# Substitutions in a minibinder against the ribonuclease 3 DRBM domain

The surface this binder covers is formed mainly by two helices, one near each end of the DRBM domain of ribonuclease 3 from Treponema succinifaciens. It mixes nonpolar side chains with charged ones and takes in a few neighboring loop residues.

The target sequence is: NPASTLHELFQKKVIMEVRYEFNEYHDENGNPIWNCKAILEGYGTFEADNASKKQVKQDASLKLLKFIAK

The starting design, a 79-residue minibinder that meets this surface with its first and third helices, is: MTEEQALQILTETLVLRVEVEQNPGLPPDIQRGIARIRIYKKILLEEKKTASPSLRELIEIALKLINRVLEKVARIRSQ

Modelled complex:
């Protein structure tokens, strides 16, 4: 679970705390969609969209983790 | 191998990257970490062969990071 990995890195003082912003919206057919921004000072903002709030957090977290691991 | 195991290897390697950056003299505890990620590299290369797509993605991230840390160590040692 990439979000837990980022939290562990914060606890070990490898990175600063990741902040998450969630916004729910609806597509053209009325289906709910979640946007998540994973924000880390010094690294930027990493964004994903998913029907699942739980999964969208993991999607955004994985993008951030990939960037940290470069 | 599980995704959690791959994520733990990635975590340990990111911690080691910071330790190497902060301690270019590579004291013994850091040398032990370097040896351990070399072992992880061998394990990850084998596990990649049969990994599900999601596990394979995590393995590839960890392998890229391990290789970059080992390259940095090699540069430090050659100077």
């Amino acid at each position: 679970n990439p979000a837990s990995t980022l939290h562990e890195l914060f606890q070990k003082k490898v990175i600063m705390e990741v902040r998450y912003e969630f916004n729910e919206y609806h597509d053209e057919n009325g289906n709910p969609i979640w946007n998540c921004k994973a924000i880390l000072e010094g690294y930027g903002t990493f964004e994903a969209d998913n029907a699942s709030k739980k999964q969208v957090k993991q999607d955004a977290s994985l993008k951030l983790l990939k960037f940290i691991a470069k | 191998m599980t995704e959690e195991q791959a994520l733990q290897i990635l975590t340990e390697t990111l911690v080691l990257r910071v330790e190497v950056e902060q301690n270019p003299g590579l004291p013994p505890d850091i040398q032990r970490g370097i040896a351990r990620i070399r072992i992880y590299k061998k394990i990850l290369l084998e596990e990649k062969k049969t990994a599900s797509p999601s596990l394979r993605e995590l393995i590839e991230i960890a392998l890229k990071l391990i290789n970059r840390v080992l390259e940095k160590v090699a540069r430090i040692r050659s100077q």

Every structure here is predicted, and each verdict on binding rests on a computed assessment of the interface, not on a measurement.

## Leu14 to Gly

What happens when Leu14, in the binder's first helix, becomes Gly?

The mutant scores far below the starting design, which remains the running best. Leu14 rests against target Leu9 and Ile68, and with Gly the binder has no reliable placement. Removing the side chain probably empties a nonpolar space between the two target helices, and Gly may also loosen the binder's helix.

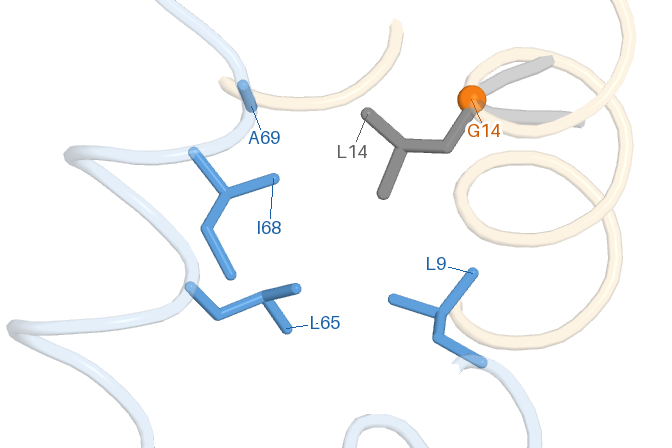
Leu14 to Gly, laid onto the earlier design's pose, with the old side chain gray, the new residue orange, and target Leu9, Leu65, Ile68 and Ala69 blue. The close-ups each come from a single predicted structure, whose polar contacts are dashed; the description keeps to bonds found in a majority of the models.

## Glu4 to Lys

How does a charge reversal, Glu4 to Lys, fare early in the binder's first helix?

The calculation disfavors it. Glu4 forms a hydrogen bond to the backbone of target Asn1, whereas the mutant's position on the target is uncertain. The site may need a hydrogen bond acceptor, which the Lys side chain cannot supply.

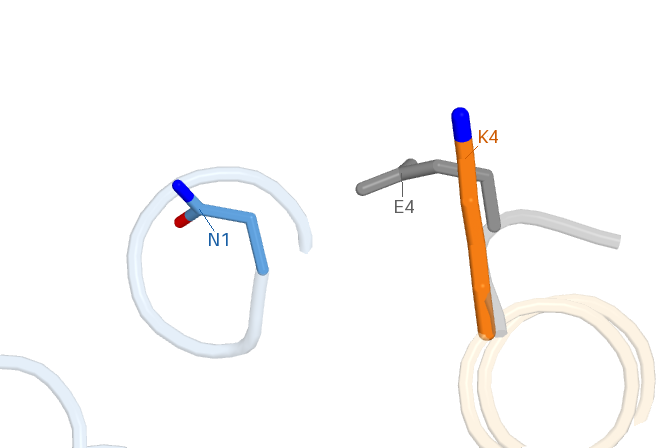
Glu4 to Lys beside target Asn1.

## Leu65 to Ser

Does Leu65 to Ser, in the binder's third helix, make a difference?

Predicted affinity is about unchanged, and the running best keeps Leu. Leu lies against target Ala69, which Ser only grazes. Either that packing is worth little, or a benefit of smaller size offsets a cost of the polar hydroxyl.

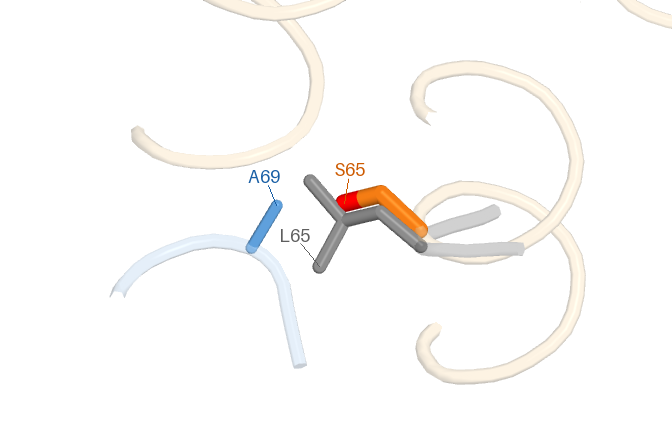
Leu65 to Ser opposite target Ala69.

## Ile61 to Trp

What does the larger side chain of Ile61 to Trp do in the binder's third helix?

This mutant is inferior by the score. Ile61 sits against target Lys66, and no dependable complex emerges with Trp. The indole ring is perhaps too bulky for the gap between the helices.

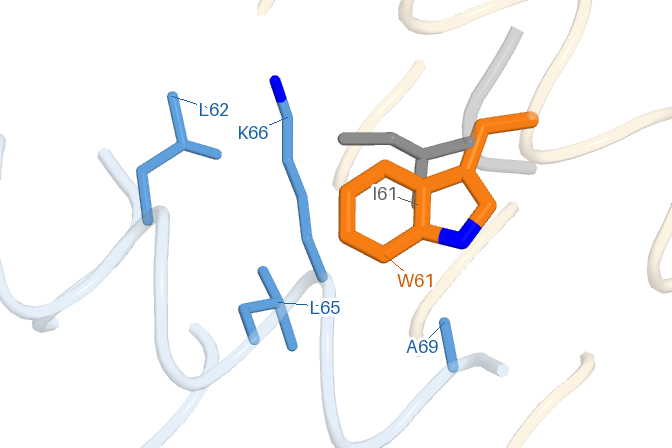
Ile61 to Trp with target Leu62, Leu65, Lys66 and Ala69.

## Leu7 to Arg

How does the binder's first helix respond to Leu7 to Arg?

Predicted affinity is lower. Leu7 touches target Asn1, but the Arg mutant settles into no clear binding mode. A long, charged side chain seems a poor replacement for compact nonpolar packing at this end of the target.

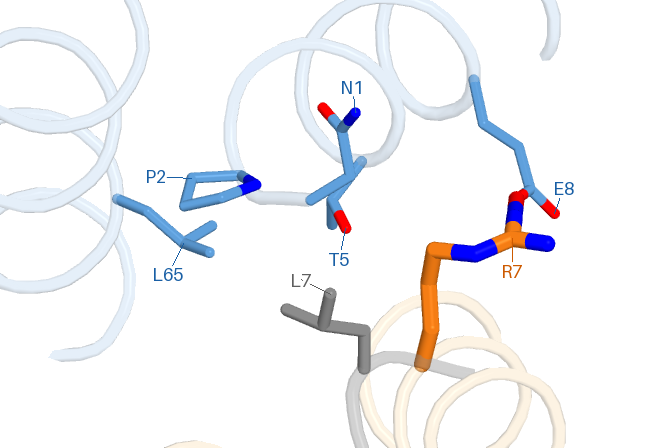
Leu7 to Arg near target Asn1, Pro2, Thr5, Glu8 and Leu65.

## Leu65 to Trp

What if binder Leu65 becomes Trp?

It scores below the running best. Where Leu meets target Ala69, Trp leaves the docking in doubt. Because Ala is so short, the opposing helix probably passes too close to admit a large ring.

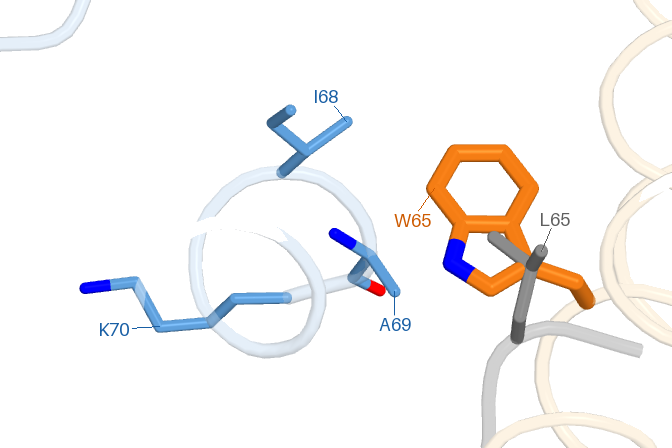
Leu65 to Trp facing target Ile68, Ala69 and Lys70.

## Arg17 to Phe

What is the effect of Arg17 to Phe in the binder's first helix?

The substitution is disfavored by the calculation. Arg17 donates hydrogen bonds to the backbone of target Ile68 and Lys70, and the mutant cannot be placed with confidence. Carbonyls at the end of a helix often lack partners, so losing the side chain's donors is a likely cause.

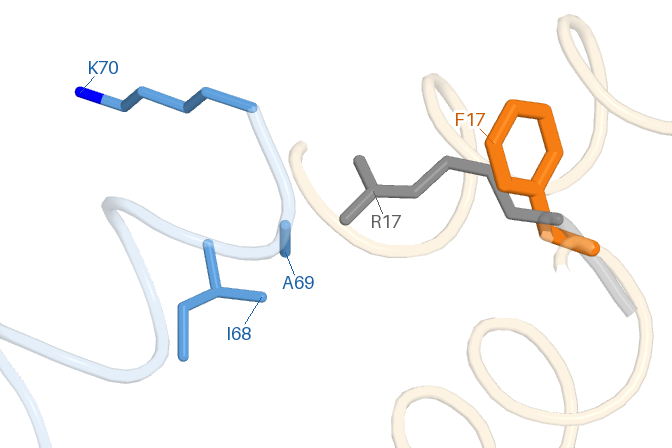
Arg17 to Phe beside target Ile68, Ala69 and Lys70.

## Val15 to Phe

How does Val15 to Phe, also in the binder's first helix, compare?

By the score, it is inferior to the running best. Val15 contacts Val14 in a target loop, while the Phe mutant has no well-defined arrangement on the target. Both side chains are nonpolar, which points to size or shape as the difficulty.

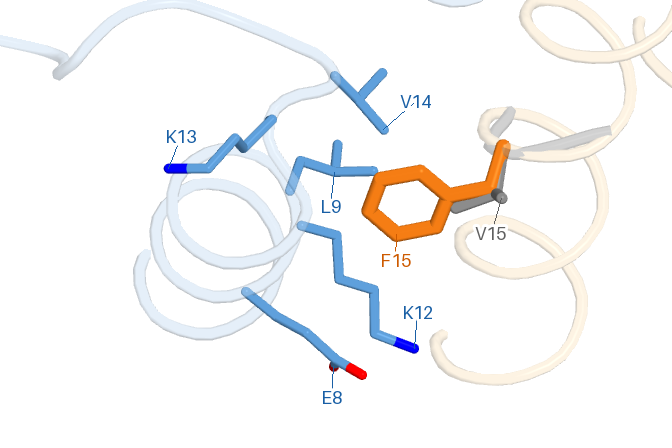
Val15 to Phe, laid onto the earlier design's pose, with target Glu8, Leu9, Lys12, Lys13 and Val14.

## Leu65 to Ala

What comes of shortening binder Leu65 to Ala?

Predicted affinity is far higher, and this mutant becomes the running best. Ala only brushes target Ala69, which Leu presses against. Elsewhere, binder Val15 gains contact with target Lys12, and binder Glu57 loses its salt bridge to target Lys66.

A small side chain may let the whole binder seat differently, which fits the poorer result with Trp. Ser is also small but brings no gain, so the nonpolar character of Ala, or its stronger preference for helices, probably matters too.

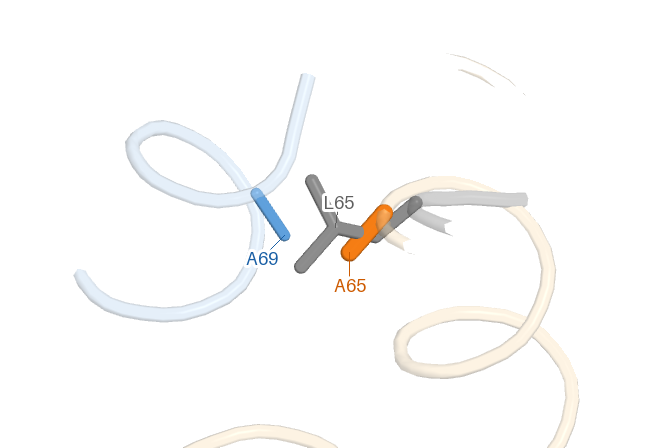
Leu65 to Ala opposite target Ala69.

## Leu7 to Trp

With Ala65 carried forward in the binder, what does Leu7 to Trp do?

The calculation strongly disfavors it. In the running best, Leu7 lies against target Asn1 and Pro2, and with Trp no trustworthy pose is found. Together with the Arg result, this suggests limited room for anything larger than Leu.

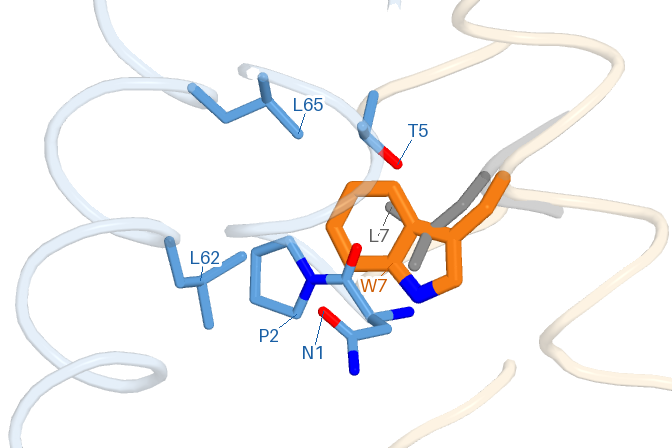
Leu7 to Trp near target Asn1, Pro2, Thr5, Leu62 and Leu65.

## Leu14 to Val

How does an exchange between aliphatic residues, Leu14 to Val, affect the binder?

Predicted affinity is much lower. Leu14 spans target Leu9 and Ile68, whereas the Val mutant lacks a convincing placement. Val is shorter and branches next to the backbone, so, like Gly, it may fail to fill the site and suit the helix less well.

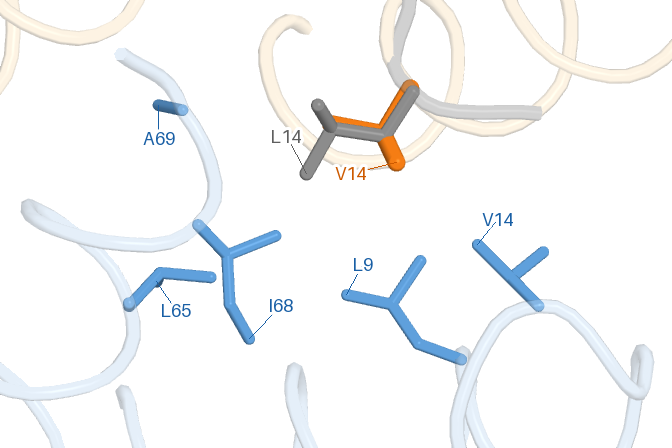
Leu14 to Val with target Leu9, Val14, Leu65, Ile68 and Ala69.

## Ala65 to Lys

Where does the binder substitution Ala65 to Lys rank?

It scores far below the running best. Ala makes only light contact with target Ala69, and with Lys the geometry of the complex is unresolved. Length and charge together are presumably hard to accommodate where the helices come close.

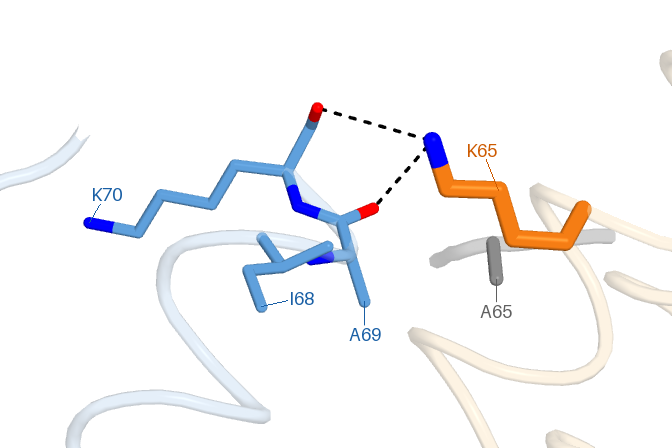
Ala65 to Lys facing target Ile68, Ala69 and Lys70.

## Lys72 to Leu

What about Lys72 to Leu, farther along the binder's third helix?

The calculation favors it, and Leu72 joins the running best. Neither side chain keeps a consistent contact with the target, so the contacts do not explain the gain. An effect on the binder's own fold is one possibility.

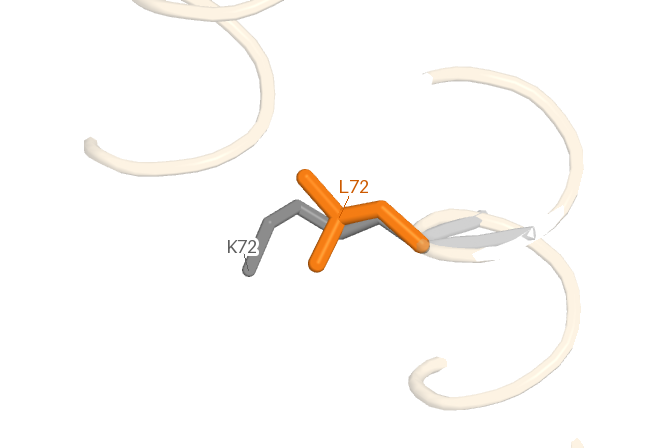
Lys72 to Leu, with no target residue near enough to be drawn.

## Glu4 to Asp

Does shortening binder Glu4 to Asp matter?

The mutant scores about level with the running best, which keeps Glu. Both acids form a hydrogen bond to the backbone of target Asn1. Set beside the Lys result, this suggests that the carboxylate matters more than side-chain length.

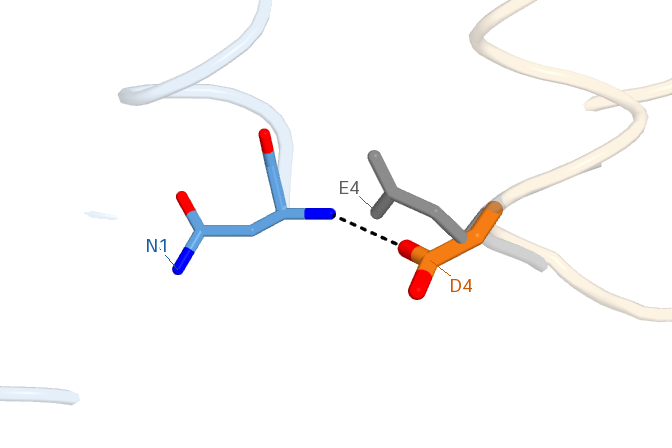
Glu4 to Asp beside target Asn1.

## Leu58 to Ile

What follows from Leu58 to Ile in the binder's third helix?

This mutant is superior by the score and becomes the running best. Either residue only skims target Leu62, but binder Ile61 now packs against that Leu, and binder Ala65 closes onto target Ala69. The altered branching may act indirectly, by adjusting how the third helix lies.

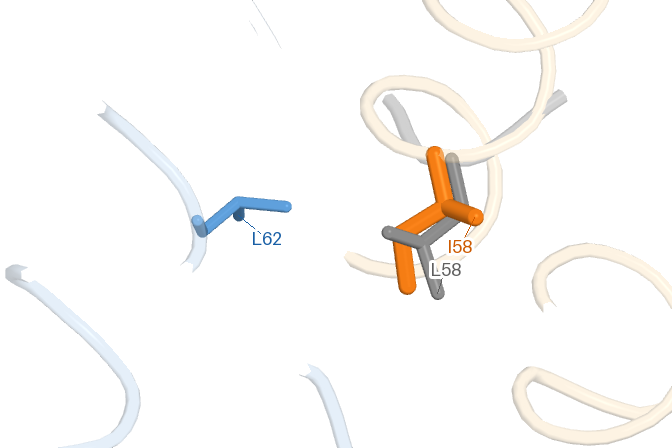
Leu58 to Ile near target Leu62.

## Leu14 to Phe

How does the binder fare with the aromatic substitution Leu14 to Phe?

Predicted affinity is lower, so Leu stays. Phe keeps the contacts with target Leu9 and Ile68 and adds Ala69, while binder Thr11 gains packing against target Leu9 and Lys12. However, binder Arg17 loses its hydrogen bond to the backbone of target Lys70, and binder Val18 parts from target Val14. The ring seems to fill the site at its neighbors' expense, so added contacts need not mean a better fit.

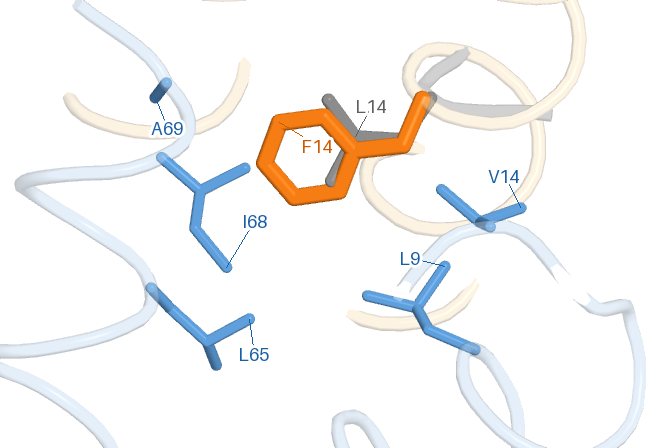
Leu14 to Phe with target Leu9, Val14, Leu65, Ile68 and Ala69.

## Lys64 to Thr

What does Lys64 to Thr do in the binder's third helix?

It scores above the running best and is kept. Lys makes only glancing contact with target Ala69 and Lys70, whereas Thr rests against Lys70. Binder Arg17 also gains a hydrogen bond to the backbone of target Ala69. A short, neutral residue may let the target's Lys-bearing end approach with less repulsion.

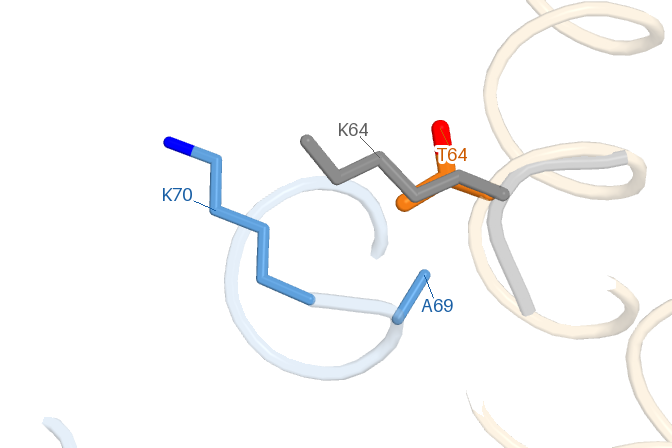
Lys64 to Thr beside target Ala69 and Lys70.

## The overall best design

The best design combines Leu65 to Ala, Lys72 to Leu, Leu58 to Ile and Lys64 to Thr. It scores far above the start, and its interface is predicted with confidence.

Its sequence is: MTEEQALQILTETLVLRVEVEQNPGLPPDIQRGIARIRIYKKILLEEKKTASPSLREIIEIALTAINRVLELVARIRSQ

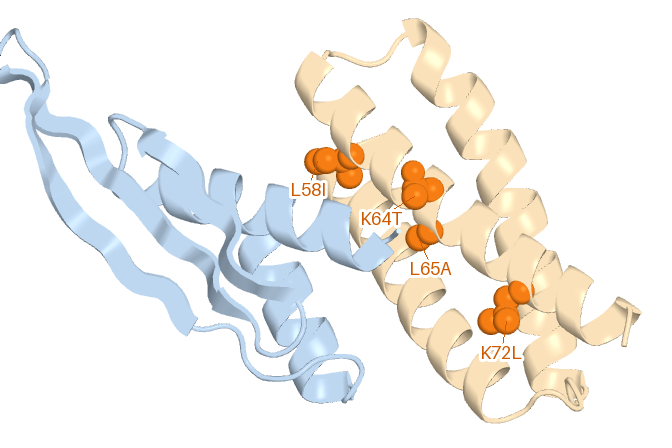
The whole final complex, with the target pale blue, the binder pale orange, and side chains that differ from the start as orange spheres.

## What this target wants from a binder

On the binder's first helix, the predictions favor closely fitted aliphatic side chains: Leu14 against target Leu9 and Ile68, Leu7 against target Asn1 and Pro2, and Val15 against target Lys12. They also favor polar partners for the target's backbone, with Glu or Asp at binder position 4 for target Asn1, and Arg17 for target Ile68, Ala69 and Lys70. Binder Leu10, Thr11 and Val18 add packing, and Glu57 and Arg68 add contacts from the third helix, though alternatives at these positions are untested.

On the third helix, the predictions favor compact residues: Ala65 opposite target Ala69, Thr64 against target Lys70, and Ile61 against target Leu62 and Lys66. Binder Ile58 and Leu72 are also favored, apparently for indirect reasons.

The calculation argues against shrinking or enlarging binder Leu14, placing large rings at binder positions 7, 15, 17, 61 or 65, and introducing positive charge at positions 4, 7 or 65.